# Nanobody mutations against aminodeoxychorismate/anthranilate synthase component II

The target is aminodeoxychorismate/anthranilate synthase component II from a Saprospiraceae bacterium.

Target sequence: MHSGVQKVLLVDNEDSFTYNLVQLLEELGTEVFLVPGRWEHMEDQFIATGIVFSPGPGIPSDFPMMKHLLQTATEVPILGICLGMQAIAEYCGAQLFKQQHVQHGQLKKVHKLATATRLLSSLPDEFEVGLYHSWAVFPELPTAVLEPTCWSEDGVLMGIRMNDRPVEGLQFHPESFLTKVGSQIMSNWLASLQHSSK

Starting nanobody, numbered sequentially along the chain: QVQLQESGGGLVQAGGSLRLSCAASGTISRINVRGWYRQAPGKERELVAGINSGGGTLYADSVKGRFTISRDNAKNTVYLQMNSLKPEDTAVYYCAVYAISLGRRPELVPYWGQGTQVTVSS

Computed backbone of the complex, before any changes:
């Protein structure tokens, strides 16, 4: 029996690189359990200590499992990546832009904001990330519910957190080889699960 | 600190057009995302259109197909072309800019213009 092993539920939104994210989490010592993003419902599971929403094509409504878990897993930490961040933002009432020029495989500089959480705490104030998205979150956030955590030099909101739940999102890909700080970010998130469990 | 100046408002007959401009000035922050808002008497301020640095646009349903937001980065100015105007479009129009504040603790801060009146007569 592996006491202390963290169990992560990964919502698989049919991303080409989902296995990179699984591999990253497993290298950091977690057990990863997949659920399809296209499922509309699942019964409560008490074996997971955290939930990750994967990147994916399309829009959040194509993958209803994310909304289901946002509605039902109110005490469980959630990290949304790319499409997953967009799902969190939309759930909270923020709006999305469709980009005229798709952002694929590019390096961008990201700056931490004063509201940055422990997810980014050990990173420099400025760091490079790999991007792969065609949608972006409009920065007028429902301030009672969401705060921005980081921002790119070209004006894209790169991170959010919910004010009253352990739910955060990142627009960039920590599992990408282009995001050299990615392992540190995921390690920070996993560490936060232990502190949240008390 | 960012300063915003709207212009181009006025009185126009229904079916007419106006072009609003919002020039941004200030010494410091990168101005990355721009929006136009409006507030009719007795109503809450609402987003009309937004544009980001990647060229992505957002429009309220009530103005889609009639209004176009654009930007001129060289002039640090954003525009709202308003066509096929209706009496329901009568409001004070405000531009907004989201920029990173200066200091050791950068924050994403909205800046607002003073507003320009648009009145559409029947």
């Amino acid at each position: 029996m592996h006491s202390g092993v963290q169990k992560v539920l990964l919502v698989d939104n049919e991303d080409s690189f989902t296995y990179n994210l699984v591999q990253l989490l497993e290298e950091l010592g977690t057990e990863v359990f997949l659920v399809p993003g296209r499922w509309e419902h699942m019964e409560d599971q008490f074996i997971a200590t955290g939930i990750v929403f994967s990147p994916g094509p399309g829009i959040p409504s194509d993958f209803p499992m994310m909304k289901h878990l946002l509605q039902t897993a109110t005490e469980v930490p959630i990290l949304g990546i790319c499409l997953g961040m967009q799902a969190i933002a939309e759930y909270c009432g923020a709006q999305l832009f469709k980009q005229q020029h798709v952002q694929h495989g590019q390096l961008k500089k990201v700056h931490k904001l004063a509201t940055a959480t422990r997810l980014l705490s050990s990173l420099p104030d400025e760091f490079e990330v790999g991007l792969y998205h065609s949608w972006a979150v409009f920065p007028e956030l429902p301030t009672a519910v969401l705060e921005p955590t980081c921002w790119s030099e070209d004006g894209v909101l790169m991170g959010i957190r919910m004010n009253d739940r352990p739910v955060e999102g990142l627009q960039f890909h920590p599992e990408s080889f282009l995001t050299k700080v990615g392992s540190q970010i995921m390690s920070n998130w996993l560490a936060s699960l232990q502190h949240s469990s008390k | 600190q960012v300063q915003l100046q709207e212009s181009g408002g006025g009185l126009v007959q229904a079916g007419g057009s106006l072009r609003l401009s919002c020039a941004a000035s200030g010494t410091i922050s990168r101005i990355n995302v721009r929006g136009w808002y409006r507030q009719a008497p007795g109503k809450e301020r609402e987003l009309v259109a937004g544009i980001n640095s990647g060229g992505g646009t957002l429009y309220a349903d009530s103005v889609k197909g009639r209004f176009t937001i654009s930007r001129d980065n060289a002039k640090n100015t954003v525009y709202l072309q308003m066509n096929s105007l209706k009496p329901e479009d009568t409001a004070v129009y405000y531009c907004a800019v989201y920029a990173i504040s200066l200091g050791r603790r950068p924050e994403l801060v909205p800046y607002w213009g003073q507003g320009t009146q648009v009145t559409v007569s029947s």

All structures and binding effects described here are computed, and none is measured.

## 1. What does V33T+R104P+P106R do to the starting binder?

Prediction: The combination is predicted to be beneficial and becomes the parent sequence. In CDR1, T33 keeps valine's packing against target F138, P139 and W151 and adds a hydrogen bond to the target's G155 backbone. Threonine offers a hydroxyl in a valine-like shape, which may explain the gain, though no mutation is tested alone. In CDR3, position 104 makes no lasting contact before or after, and R106 preserves the backbone hydrogen bond with target A114.

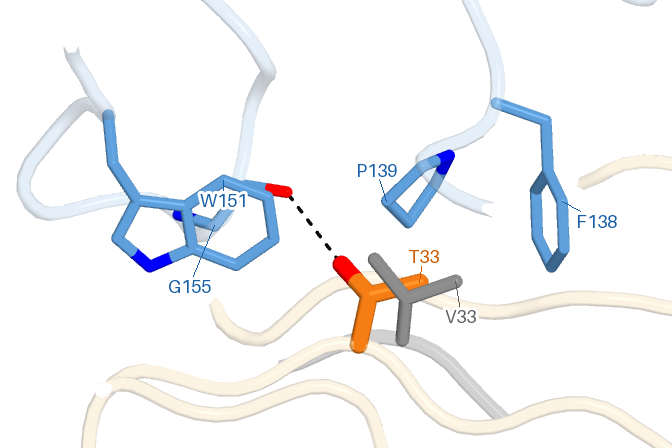
V33T beside target F138, P139, W151 and G155, with the old side chain gray, the new one orange and target residues blue. Throughout, dashed lines are the polar contacts of just the one model drawn; the text counts only contacts that most of the models share.

## 2. How does Y98H+R106A in CDR3 fare?

Prediction: Computed binding goes down sharply, and the parent sequence stays. Binder Y98 lies against target F138, P139 and E140, a surface that the smaller histidine may cover poorly. Alanine could in principle keep R106's backbone bond to target A114, but the variant has no reliable placement in which to check this.

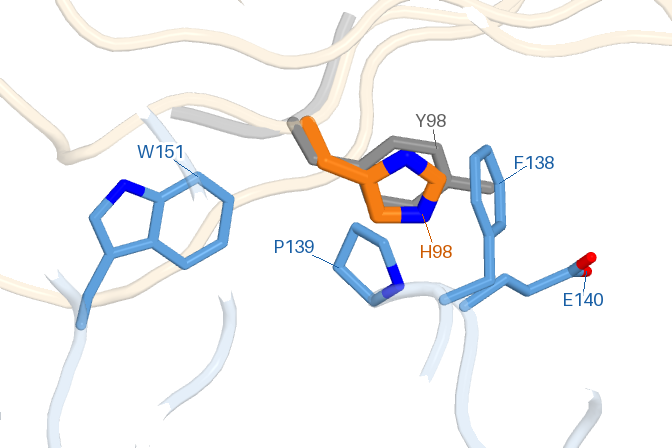
Y98H with target F138, P139, E140 and W151.

## 3. What follows from Y98N+L108D in CDR3?

Prediction: This pair is predicted to be highly damaging and is dropped. No convincing complex emerges. In the parent sequence, Y98 covers target F138, P139 and E140, while L108 rests on target P148 and W151. A small amide and a charged carboxylate are probably poor substitutes on these largely nonpolar surfaces.

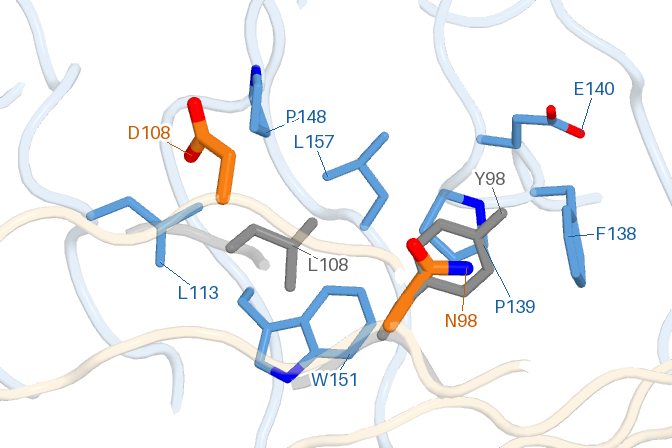
L108D and Y98N, laid onto the earlier pose, near target F138, P139, E140, P148 and W151.

## 4. What is the effect of N32K+G54D, spanning CDR1 and CDR2?

Prediction: The change is computed to be very unfavorable and is not kept. Binder N32 only grazes target W151 and G155, while binder G54 shares a backbone hydrogen bond with target D154. An aspartate there might repel D154 or strain the turn, but the variant's position is too uncertain to tell.

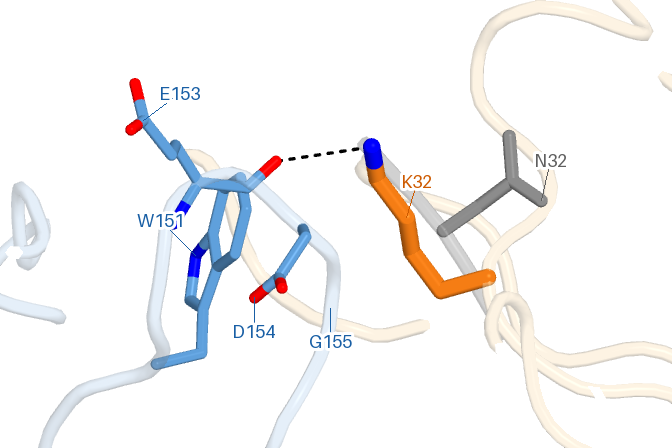
N32K near target W151, E153, D154 and G155.

## 5. How does the binder respond to I31G+L102S?

Prediction: Computed binding goes up, making this the new parent sequence. In CDR1, I31 packs against target H111, W151 and E153, whereas G31 hydrogen-bonds through its backbone to W151 and the E153 backbone. Removing the side chain may let the loop lie closer. Position 102 in CDR3 has no persistent contact either way. Binder T33 loses its packing on target W151, and binder S53 trades a hydrogen bond to target D154 for packing.

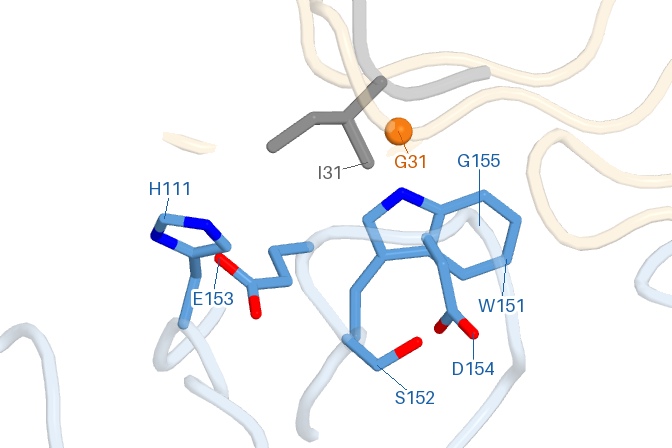
I31G beside target H111, W151 and E153.

## 6. What happens with R30S+R105P?

Prediction: The pair is predicted to be strongly deleterious, so the parent sequence stands. S30 in CDR1 gives up arginine's faint contact with target E153, while P105 in CDR3 brushes target A114 as R105 does. Binder N52 gains packing on target F97, but binder G31 and S53 lose backbone bonds to target W151 and D154, and binder R106 slips off target L113. R30's positive charge may help near the target's acidic E153 and D154.

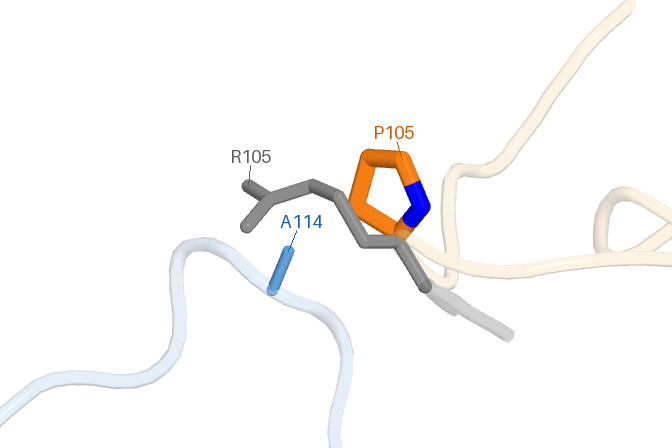
R105P next to target A114.

## 7. What does G31F+N32Y+T57L change?

Prediction: Computed binding falls steeply, and the mutations are discarded. The variant finds no dependable pose. In the parent sequence, G31 bonds through its backbone to target W151 and E153, and N32 skims target W151, D154 and G155, so adjacent aromatic rings may crowd CDR1. Binder T57 in CDR2 only lightly meets target F97, K98 and Q100, leaving leucine's role unclear.

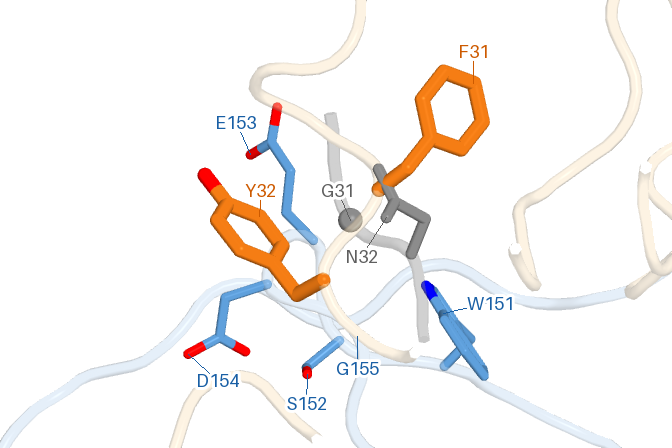
N32Y and G31F near target W151, E153, D154 and G155.

## 8. Where does R30Y+T33L+L108F lead?

Prediction: These mutations are predicted to be severely damaging and are set aside. No credible binding arrangement results. Binder T33 packs on target F138 and P139 and bonds to the G155 backbone, a bond that leucine's side chain cannot make. R30Y removes the binder's charge near target E153, and binder F108 may be too bulky for leucine's place on target P148 and W151.

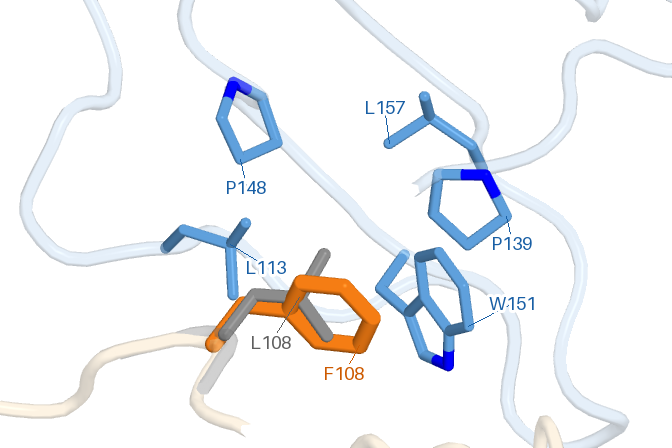
L108F near target L113, P148 and W151.

## 9. What comes of R105P+V109Y in CDR3?

Prediction: The pair is computed to be favorable and joins the parent sequence. Binder P105 now packs on target A114, while position 109 still has no settled contact. Binder P104 gains packing on target D125, and binder R106 moves its salt bridge from target E126 to D125. Binder N52 picks up target F97, and binder S53 loses its backbone bond with target D154. Proline may stiffen CDR3 usefully, but R105P also appears in trial 6, so its effect apparently depends on, or is outweighed by, the accompanying mutation.

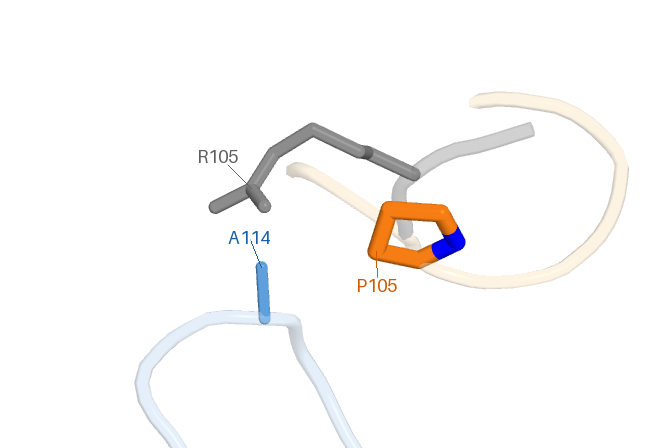
R105P beside target A114.

## 10. How does G31I+I100L+L108K turn out?

Prediction: Computed binding goes down heavily, leaving the parent sequence in place. The binder shifts to another site. Its I100 normally packs on target H111 and W151, but L100 meets target D12, T18, Y19, V22 and L34. Binder I31 merely grazes target V22 and L34, and binder K108 has no lasting partner. Each mutation alters a residue that contacts target W151, which plausibly undoes the original fit.

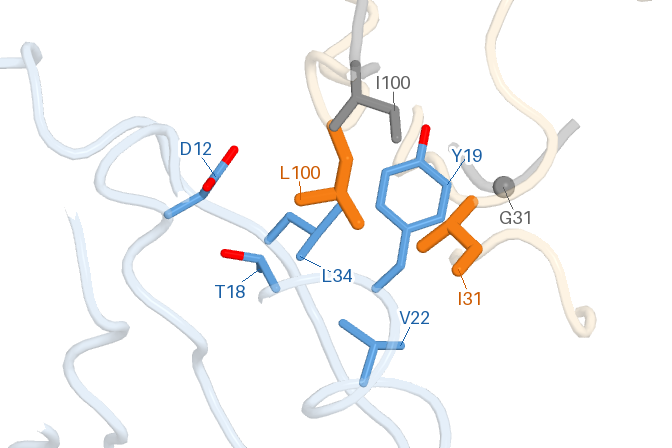
I100L and G31I, with the old binder laid onto the new pose, near target D12, T18, Y19, V22 and L34.

## 11. What about T57V+I100T+R106T?

Prediction: A strongly deleterious effect is predicted, and nothing carries forward. The complex cannot be placed with confidence. I100T shrinks the binder's nonpolar contact with target H111 and W151. R106T removes a long side chain that hydrogen-bonds to target H111, packs on H111 and L113, and pairs with D125. Either loss could matter, whereas valine could in principle keep binder T57's backbone bond with target K98.

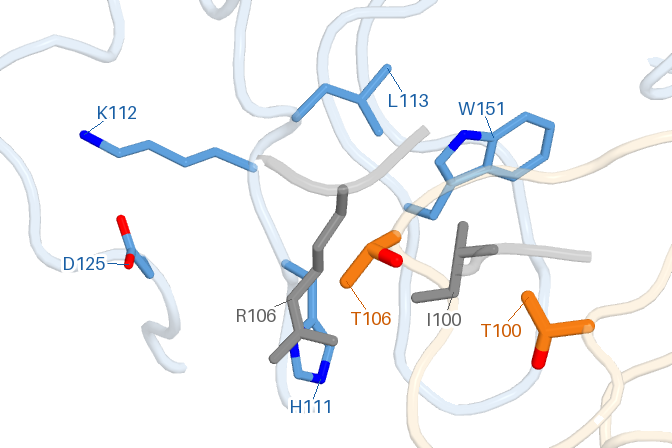
R106T and I100T near target H111, L113, D125 and W151.

## 12. What does G35L+N52W+L58W bring?

Prediction: The set is computed to be unfavorable and is not adopted. Binder L35 packs on target F138, which glycine scarcely reaches. In CDR2, W52 keeps target F97 and adds F138 but loses asparagine's hydrogen bond to Q99, while W58 meets F97 and F138 as leucine does. Binder R30 gains a salt bridge with target E153, and binder S53 and G54 gain hydrogen bonds to target D154. However, binder T33 comes off target F138 and P139, and S53 loses its packing, suggesting that the added bulk displaces existing contacts.

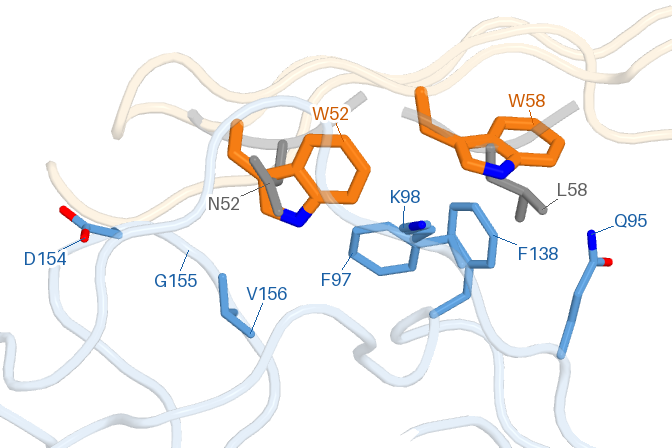
N52W and L58W near target F97, F138 and D154.

## 13. What is the result of G31K+L58W?

Prediction: Computed binding drops substantially, so the parent sequence is retained. Binder K31 keeps the backbone bond to target W151 and adds packing on H111 and E153. Binder W58 stays on target F97 but exchanges F138 for A136. Binder S53 gains a bond to the target's D154 backbone, while binder N52 loses its bond to target Q99. These modest shifts do not readily explain so large a drop.

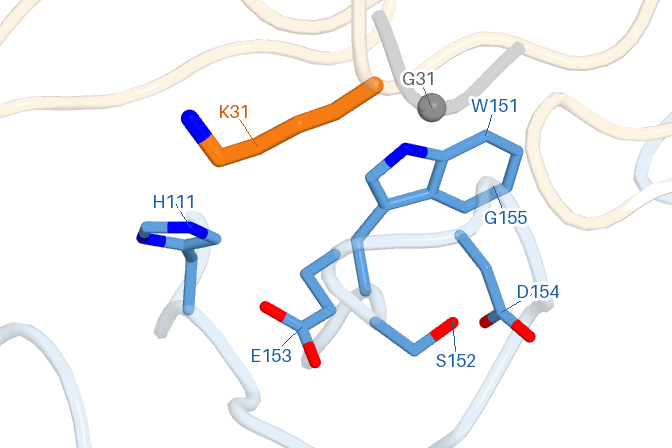
G31K beside target H111, W151 and E153.

## 14. How does G50I+Y98L perform?

Prediction: This variant is predicted to be very damaging and is left behind. It has no trustworthy pose. Binder G50 in CDR2 sits at the edge of target F138, where isoleucine may not fit. Leucine at binder position 98 is hydrophobic but lacks the broad ring that tyrosine lays across target F138, P139 and E140.

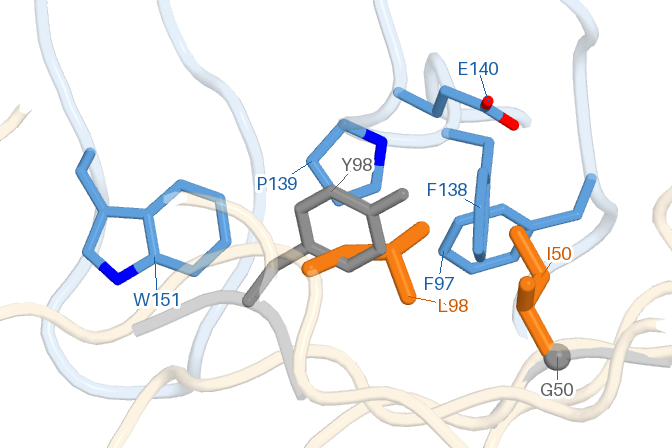
Y98L and G50I, laid onto the earlier pose, near target F97, F138, P139 and E140.

## 15. What does N32S+R106T do?

Prediction: The pair is computed to be markedly unfavorable, and the parent sequence is unchanged. Binder T106 keeps target L113 and the A114 backbone bond but loses H111 and the D125 salt bridge, so arginine's reach and charge probably matter. Of asparagine's light contacts, binder S32 retains only target G155. Binder G31 and P104 also lose target W151 and D125, respectively, although binder S53 gains a bond to target D154 and binder L58 reaches target Q95.

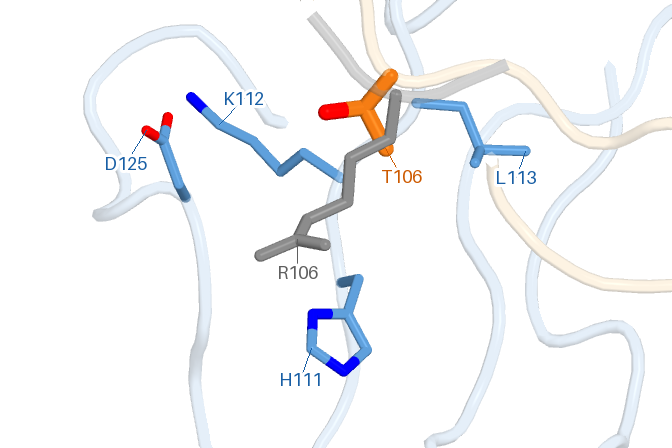
R106T near target H111, K112, L113 and D125.

## 16. What happens with G35H+Y98T?

Prediction: Computed binding goes down greatly, and the mutations are not kept. No well-defined complex forms. Histidine at binder position 35 may crowd target F138, while threonine probably cannot replace binder Y98's coverage of target F138, P139 and E140.

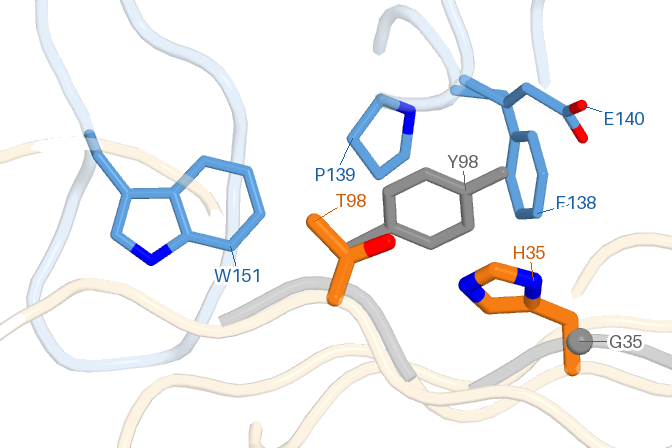
Y98T and G35H near target F138, P139, E140 and W151.

## Which design is best, and what does this target want?

The best design comes from trial 9 and carries I31G+V33T+L102S+R104P+R105P+P106R+V109Y. It is predicted to bind far better than the start, with moderate confidence in its modelled interface.

Final sequence: QVQLQESGGGLVQAGGSLRLSCAASGTISRGNTRGWYRQAPGKERELVAGINSGGGTLYADSVKGRFTISRDNAKNTVYLQMNSLKPEDTAVYYCAVYAISSGPPRELYPYWGQGTQVTVSS

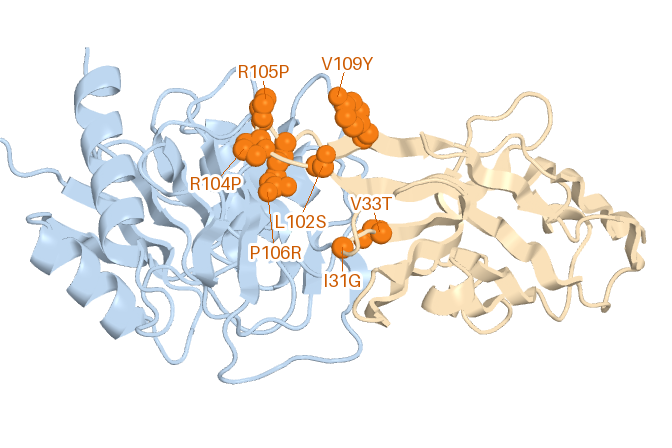
The final complex, with the target pale blue, the binder pale orange and side chains that differ from the start as orange spheres.

Because mutations always come in groups, individual preferences are inferred. The predictions favor covering target F138, P139 and E140 with a tyrosine at binder position 98, supported by T33, L58 and framework Y37 and L47. Around target W151, they favor aliphatic I100 and L108 on the binder, with a glycine at 31 bonding through its backbone.

Polar contacts frame this core. Binder T33 bonds to target G155, N52 to Q99, Y37 to E140 and T57 to the K98 backbone. A long, positive R106 on the binder reaches target H111 and D125, while binder P104 and P105 rest on target D125 and A114.

The predictions argue against replacing binder R30, Y98, I100 or L108, shortening R106, or adding bulk at binder positions 31, 35, 50, 52 and 58.